The target is the competence protein ComFB from Shewanella.

Target sequence: MQLEIRNYYEVLLMELLSDEGLLDELPEDYLADLCCVTLNQLPVRYIRHLVDTYFFEDYSELSEMRTEIQTALEKSRAFLKANLHKTNS

Starting nanobody, numbered sequentially along the chain: EVQLVESGGGVVQPGGSLRLSCAASGFPLFAFTMYWYRQAAGIERELIASISIFGKINYVDSVKGRFTISRDNSENTMYLQMNSLRAEDTGLYYCAKYDFEGFTLSRPNEKNGYWGQGTLVTVSS

The two are predicted to dock like this:
Amino acid sequence: MQLEIRNYYEVLLMELLSDEGLLDELPEDYLADLCCVTLNQLPVRYIRHLVDTYFFEDYSELSEMRTEIQTALEKSRAFLKANLHKTNS
Amino acid sequence: EVQLVESGGGVVQPGGSLRLSCAASGFPLFAFTMYWYRQAAGIERELIASISIFGKINYVDSVKGRFTISRDNSENTMYLQMNSLRAEDTGLYYCAKYDFEGFTLSRPNEKNGYWGQGTLVTVSS
């Protein structure tokens, strides 16, 4: 059995990183840490890939979510910069 | 079921215009990044334009300034307005949907996406 369940904030975060060119610019290990720290600051929005997204209200909700993600990303980058010498613990 | 249906292709003279449509069903178009590709005979598909979930638009240099991507979220349809058409624009035009999958840190690519059947554009010299 294969269930397609995902946190839509993961999709949006990846989309934002792609839009800003960061997926090609940053190392994979750093990106993984960045995504974890960022996602842990965001609310969860679990969806099934087709059914739940079909009832998405409108585009303005996505704009608000984009701003929320950008704020969390800024905090995450500051956090990771302050902890550059640590191994991931 | 996810479906993408392209339309609006045809025969046009150089310098002419066409407007392609990509009608989506089974998912809300605005919640995913959407792409336009084209394929000339004997050549691999070429990405020509994209519109991200957040509305960022990208074009390849060969069409920049001549083609305009847009979408109408209420009609669940994406458009490609093609102006100043040239013979080298002849080909089969596809729309596509693909996005990041699950909890993995993988980039979107055409290998894991949904595709329409294509609409043929012929620019006759």

All structures and binding outcomes described here are computer predictions rather than laboratory measurements.

What happens with p.Phe100Trp in the binder's CDR3 loop, where Phe100 lies against target Met14, Glu15, Ser18 and Leu23 and makes a backbone hydrogen bond to Arg6? Predicted binding is improved, and this variant becomes the parent, the design on which further substitutions are made. Trp100 keeps those contacts and adds a hydrogen bond to target Glu15, while binder Phe103 gains contact with target Met14. The indole probably suits this mixed surface because it offers both a broad nonpolar face and a hydrogen bond donor.

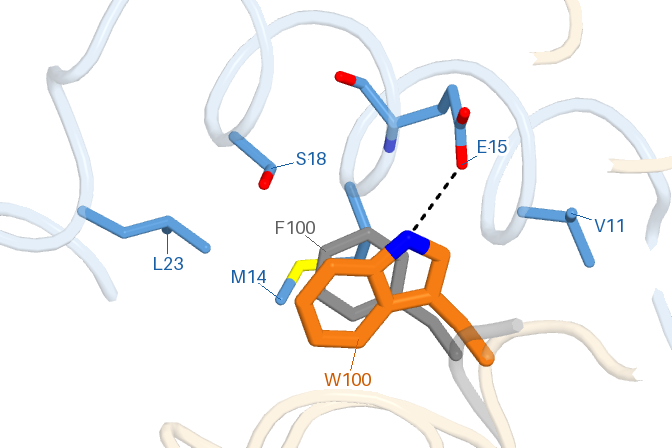
Substitution p.Phe100Trp, with the old side chain gray, the new one orange, and target Val11, Met14, Glu15, Ser18 and Leu23 blue. Throughout, dashed lines are the polar contacts of just the one model drawn; the discussion ignores those that don't recur across predictions.

How does p.Phe54Asp fare in CDR2, where the binder's ring nestles among target Leu12, Glu15, Leu16 and Arg66? Predicted binding is greatly reduced. The variant cannot be placed reliably on the target, so its contacts are unknown. Aspartate would presumably leave the leucines uncovered and bring a negative charge close to Glu15.

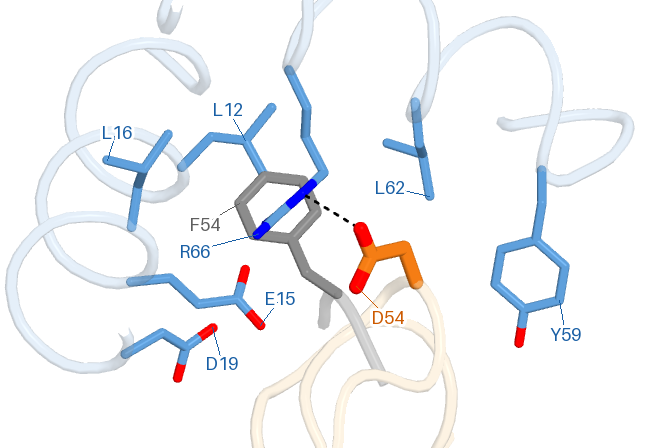
Substitution p.Phe54Asp among target Leu12, Glu15, Leu16 and Arg66.

What if the same ring instead gains a hydroxyl, through p.Phe54Tyr? This trial reduces predicted binding. Tyr54 keeps the ring's neighbours, reaches target Ile69 and hydrogen bonds to the backbone of target Leu12. However, binder Ile53 trades its backbone bonds to target Glu15 and Tyr59 for one to Arg66, and binder Arg71 comes close to that similarly charged arginine. Accommodating the hydroxyl seems to unsettle the surrounding interface.

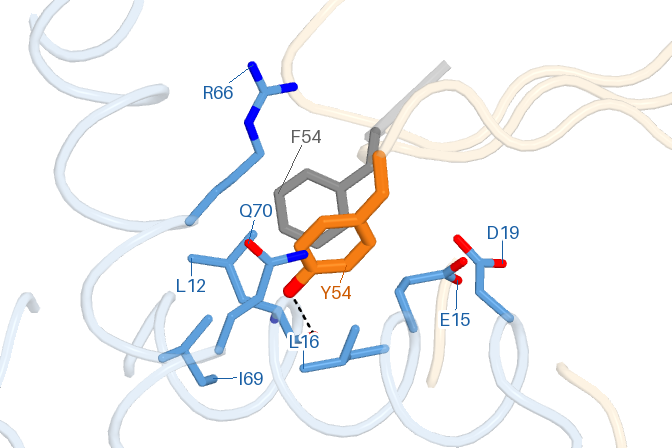
Substitution p.Phe54Tyr with target Leu12, Glu15, Leu16, Arg66 and Ile69.

Binder Asp99 forms a salt bridge with target Arg6 and touches Val11, so what does p.Asp99Tyr do? Predicted binding is reduced. Tyr99 rests instead against target His49 and Leu50, and binder Phe30 loses target Phe56 and Asp58. The cost could come from the ring's bulk as well as from the missing charge.

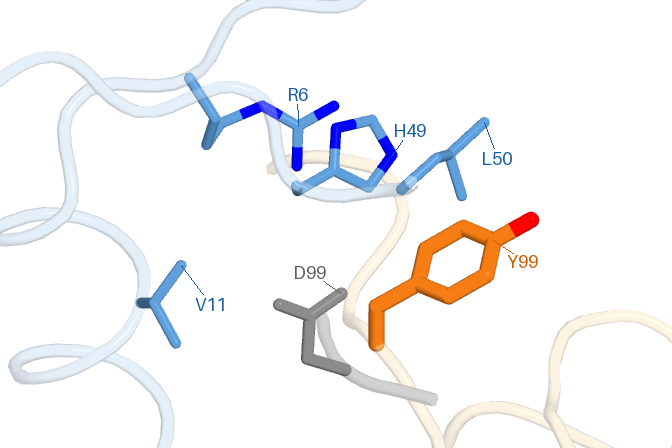
Substitution p.Asp99Tyr near target Arg6, Val11, His49 and Leu50.

What does p.Ser52Thr change, given that the binder's serine touches target Glu15 and hydrogen bonds to Asp19? The result is reduced predicted binding. Thr52 still bonds to Asp19 but no longer lies against Glu15, and neighbouring binder Ile53 loses its backbone bond to that glutamate. There may be too little room for the extra methyl group.

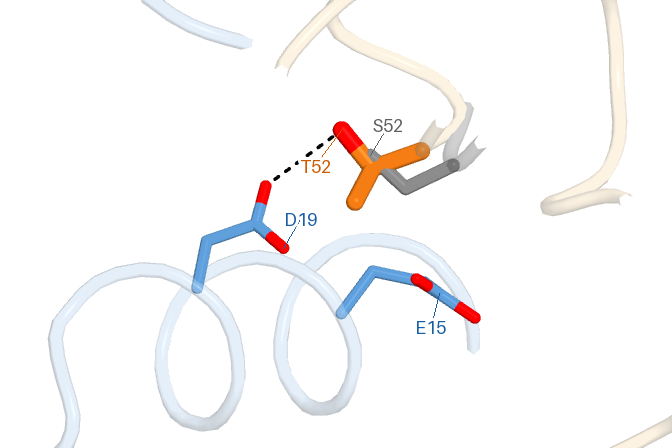
Substitution p.Ser52Thr beside target Glu15 and Asp19.

How about p.Phe30Tyr/p.Asp99Gln? In CDR1, binder Phe30 contacts target Phe56, Asp58, Tyr59 and Leu62, while binder Asp99 pairs with target Arg6. Predicted binding is essentially unchanged, and the parent stays. Tyr30 retains most of the ring's contacts and hydrogen bonds to the backbone of target Phe56, whereas Gln99 only grazes target His49. Either the salt bridge is dispensable or the new bond offsets its loss, and this pairing cannot tell us which.

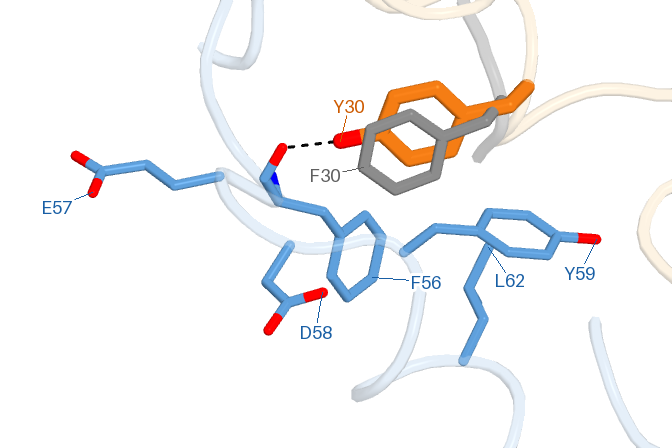
Substitution p.Phe30Tyr with target Phe56, Asp58, Tyr59 and Leu62.

What if p.Phe30Ile offers that same target patch a branched aliphatic side chain? Predicted binding is reduced. Of the ring's partners, Ile30 keeps only target Tyr59, and binder Ile53 loses its backbone bond to that tyrosine. Hydrophobicity alone appears insufficient here, since spanning the patch probably takes the reach of an aromatic ring.

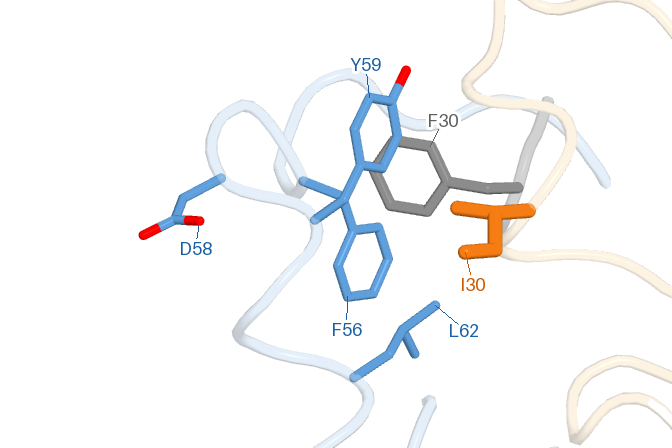
Substitution p.Phe30Ile facing target Phe56, Asp58, Tyr59 and Leu62.

What follows from p.Phe27Arg/p.Thr33Gly, when binder Phe27 only brushes target Val51 and Thr53, and binder Thr33 hydrogen bonds to target Glu15? Together they improve predicted binding, and both join Trp100 in the parent. Arg27 lightly touches the target loop around Leu50 to Tyr54, and Gly33 hardly meets Glu15. Binder Tyr98 now lies against Glu15 and hydrogen bonds to it, while the backbone of binder Gly26 bonds to target Tyr54. Removing the threonine may make room for Tyr98, though this trial credits neither substitution alone.

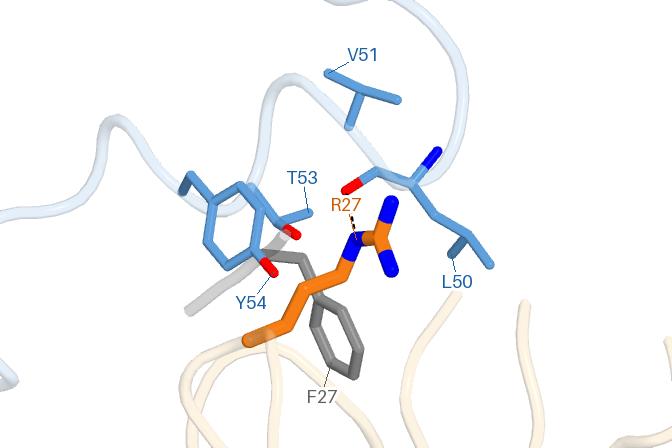
Substitution p.Phe27Arg alongside target Leu50, Val51, Thr53 and Tyr54.

How does the new parent respond to p.Phe54Asn/p.Lys56Tyr? Binder Phe54 covers the patch around target Leu12 and Leu16, and binder Lys56 lies along target Asp19, bonding to its backbone. Predicted binding is sharply reduced, with no dependable arrangement of the complex. Losing the nonpolar ring is a plausible cause, as with aspartate, but the change at position 56 may contribute.

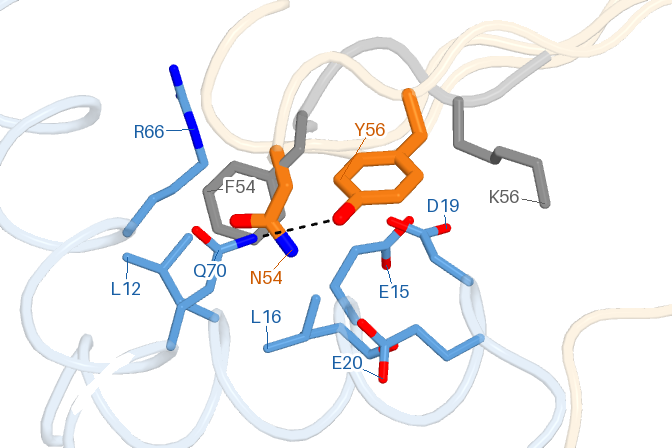
Substitutions p.Phe54Asn/p.Lys56Tyr with target Leu12, Leu16, Asp19 and Arg66.

What does p.Trp100Tyr do where the binder's indole spans target Val11, Met14, Glu15, Ser18 and Leu23? It greatly reduces predicted binding. Tyr100 keeps the backbone bond to target Arg6 and gains a hydrogen bond to Ser18, but gives up Val11 and both the packing and the bond with Glu15. Some CDR1 contacts also disappear. Tyrosine's donor sits at the tip of a smaller ring, apparently the wrong geometry for Glu15.

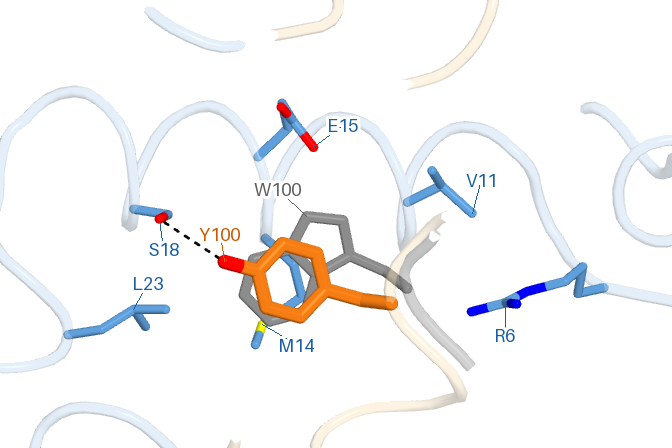
Substitution p.Trp100Tyr among target Arg6, Val11, Met14, Glu15, Ser18 and Leu23.

What if p.Arg27Ser/p.Phe54Ser replaces both the arginine skimming the target loop and the ring covering target Leu12 and Leu16? A large reduction in predicted binding follows, and the binder's placement is too uncertain to read contacts from. The effects cannot be separated, although the result matches the other trials with a small polar residue at binder position 54.

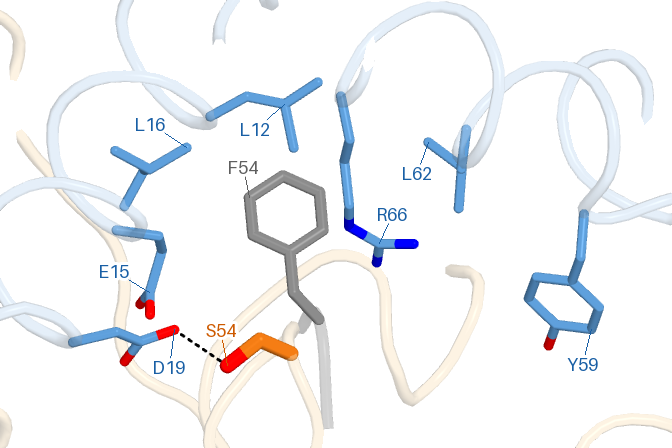
Substitution p.Phe54Ser with target Leu12, Glu15, Leu16 and Arg66.

Binder Phe103 rests on target Glu10, Met14 and Leu39, so how does p.Phe103Val fare? Predicted binding is strongly reduced. Val103 makes no lasting contact with the target, and binder Tyr98 loses its hydrogen bond to target Glu15. Valine is nonpolar but probably too short to reach the surface the ring covers.

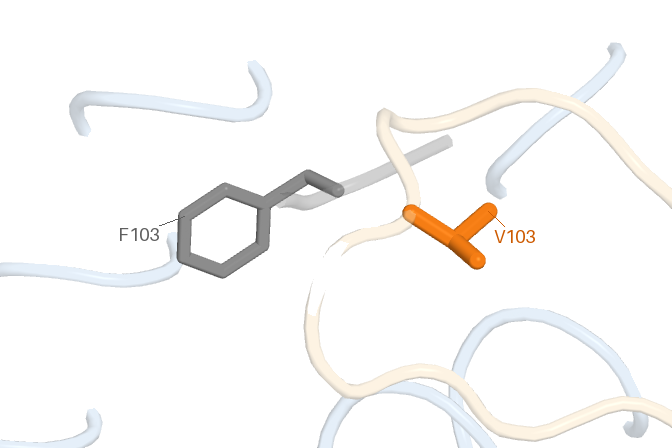
Substitution p.Phe103Val, with the parent overlaid on the variant's pose and no target residues drawn.

What happens when p.Arg27Phe restores the starting residue, given the arginine's faint contact with target Leu50, Val51, Thr53 and Tyr54? Predicted binding is reduced. Phe27 finds no stable partner, binder Ile53 and Phe54 lose their backbone bonds to target Tyr59, and binder Tyr98 loses its bond to target Glu15. This isolates a benefit of Arg27 when Gly33 is present, though its own slight contacts do not explain it.

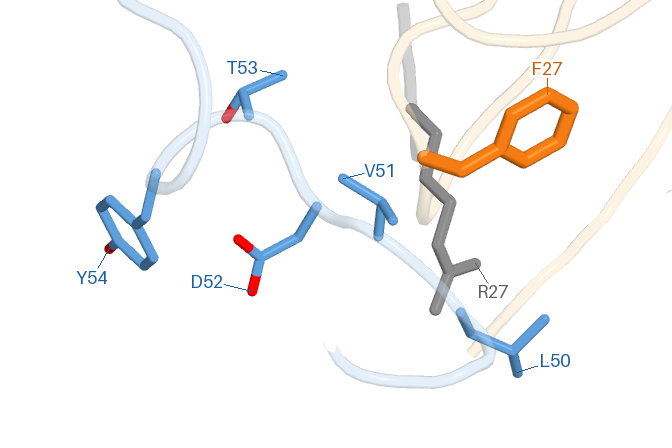
Substitution p.Arg27Phe beside target Leu50 through Tyr54.

And p.Gly26Phe, at a binder glycine whose backbone hydrogen bonds to target Tyr54? Predicted binding is improved, and Phe26 is carried into the parent. The bond disappears, and the new ring has no persistent target contact. Elsewhere, binder Pro28 gains target Phe56, and binder Ile53 and Phe54 both reach target Leu62. The benefit looks indirect, perhaps because replacing a flexible glycine changes how CDR1 settles.

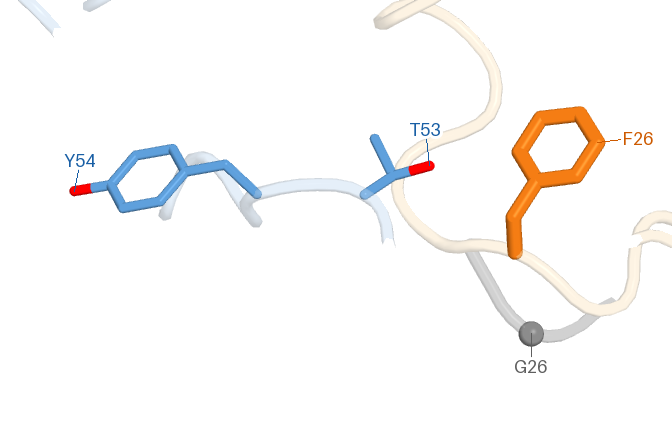
Substitution p.Gly26Phe near target Thr53 and Tyr54.

What does the same exchange do as p.Gly33Phe, where the binder's glycine scarcely touches target Glu15? Here predicted binding is greatly reduced. Phe33 presses against Glu15, while binder Tyr98 loses both its packing and its hydrogen bond there. The ring seems to displace a polar partner without supplying a donor of its own, which supports keeping position 33 small.

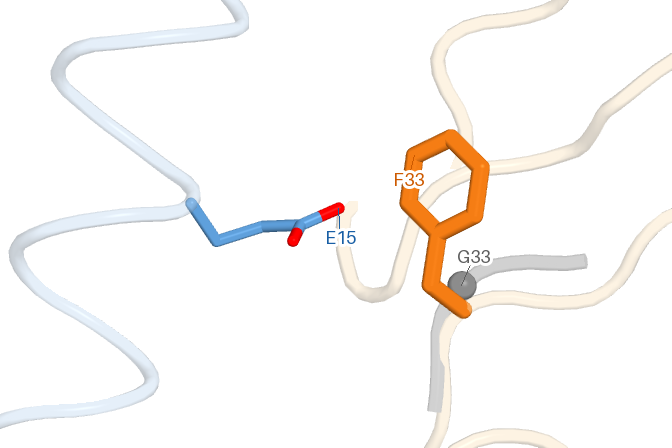
Substitution p.Gly33Phe next to target Glu15.

How does this parent take p.Arg27Phe/p.Trp100Tyr? Binder Arg27 grazes target Thr53 and Tyr54, while Trp100 covers the patch around target Met14 and bonds to Glu15. The pair reduces predicted binding substantially. The binder shifts, with Phe27 just brushing target Leu50 and Tyr100 retaining only Val11, Met14 and the backbone bond to Arg6. Each substitution is unfavourable alone in the previous parent, so both probably contribute.

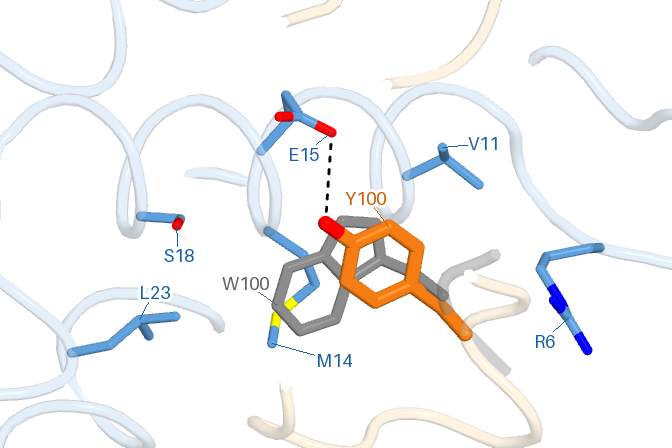
Substitution p.Trp100Tyr with target Arg6, Val11, Met14 and Glu15.

What comes of p.Pro28Phe/p.Glu101Tyr, where binder Pro28 leans on target Phe56 and binder Glu101 only just reaches target Arg6? Predicted binding is much reduced, and no trustworthy pose emerges. Proline may help shape CDR1, and glutamate may suit the nearby positive charge, but neither substitution can be singled out.

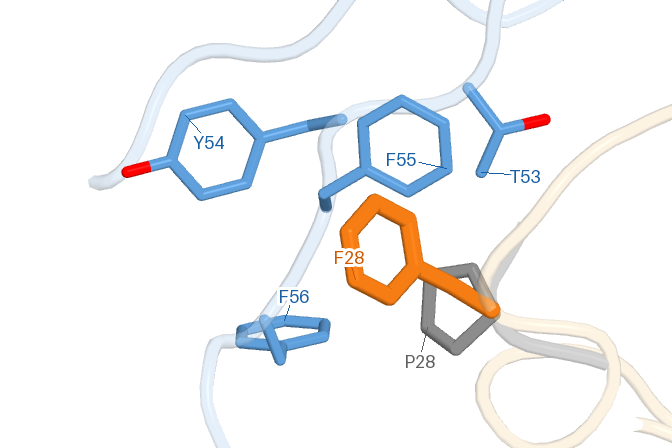
Substitution p.Pro28Phe, with the variant overlaid on the parent's pose beside target Thr53 through Phe56.

What if p.Phe103Asp puts a carboxylate in place of the ring lying on target Glu10, Met14 and Leu39? Predicted binding is reduced. Asp103 merely grazes target Arg6 as the binder repositions, bringing its Phe54 against target Ile69 and Gln70 and its Asp99 into a hydrogen bond with target His49. As with valine, lost ring packing is the likely cost. The new contacts may soften the drop, although the two trials have different parents.

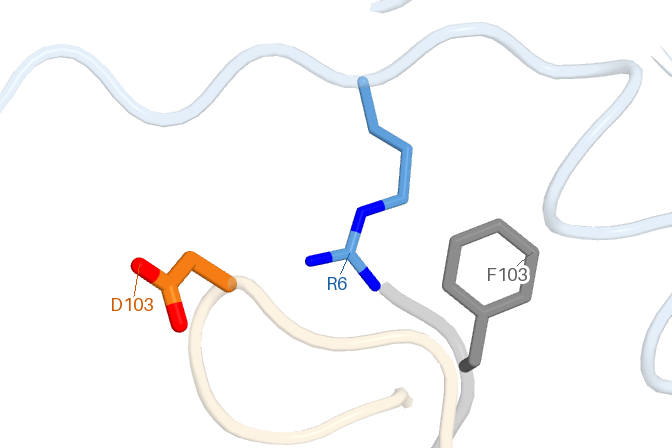
Substitution p.Phe103Asp near target Arg6, with the parent overlaid on the variant's pose.

How does p.Phe54Met/p.Phe103Gln fare, replacing the binder's rings on the target's Leu12 and Met14 patches respectively? This trial greatly reduces predicted binding. In a shifted pose, Met54 contacts target Glu15, Leu16, Arg66, Ile69 and Gln70 but misses Leu12 and Leu62, while Gln103 makes only a backbone bond to target Arg6. Flexible chains seem to be poor stand-ins for these rings, though their separate shares are unknown.

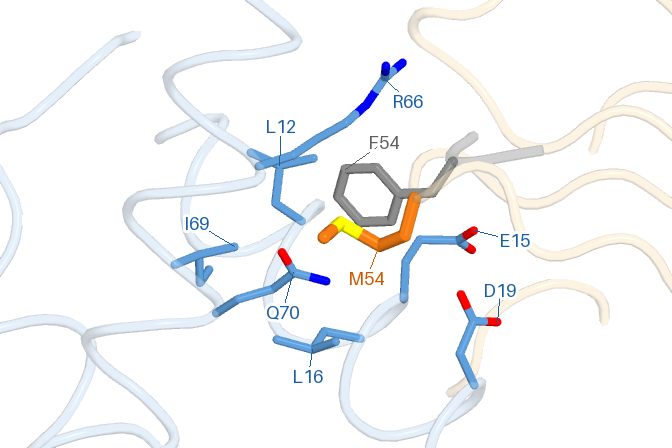
Substitution p.Phe54Met among target Leu12, Glu15, Leu16, Arg66, Ile69 and Gln70.

The best design overall carries p.Gly26Phe/p.Phe27Arg/p.Thr33Gly/p.Phe100Trp. Its predicted binding is greatly improved over the start, and its interface is modelled with confidence.

Final sequence: EVQLVESGGGVVQPGGSLRLSCAASFRPLFAFGMYWYRQAAGIERELIASISIFGKINYVDSVKGRFTISRDNSENTMYLQMNSLRAEDTGLYYCAKYDWEGFTLSRPNEKNGYWGQGTLVTVSS

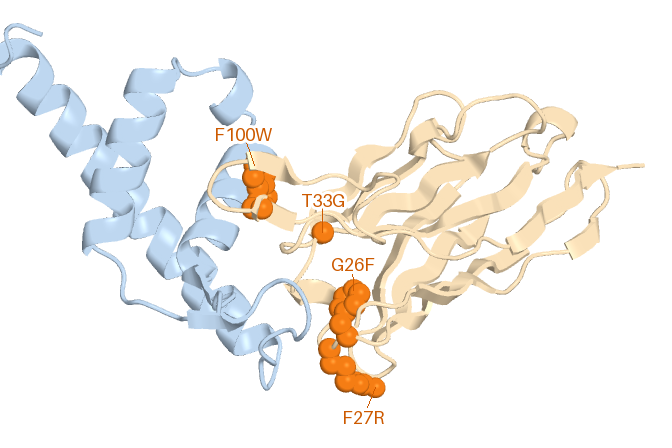
The whole final complex, with the target pale blue, the binder pale orange and the side chains that differ from the start as orange spheres.

The predictions favour a binder that lays aromatic side chains over ComFB's helices while giving target Glu15 hydrogen bond partners. Binder position 54 prefers phenylalanine against target Leu12, Leu16 and Leu62, and position 103 prefers it against target Glu10, Met14 and Leu39. Position 100 does best with tryptophan, which covers the surface around target Met14 and bonds to Glu15, as do binder Tyr98 and the backbone of Ile53. Position 30 appears to need an aromatic ring to span target Phe56, Tyr59 and Leu62.

Around this core, the favoured binder keeps Ser52 and Lys56 beside target Asp19, Asp99 near target Arg6, and glycine at position 33, which seems to leave room for Tyr98. Binder Phe26 and Arg27 help predicted binding despite making little direct contact. The predictions argue against small or polar replacements for the main rings, tyrosine at positions 54, 99 or 100, and added bulk at positions 33 or 52, where a larger side chain can cost a neighbour its hydrogen bond to target Glu15.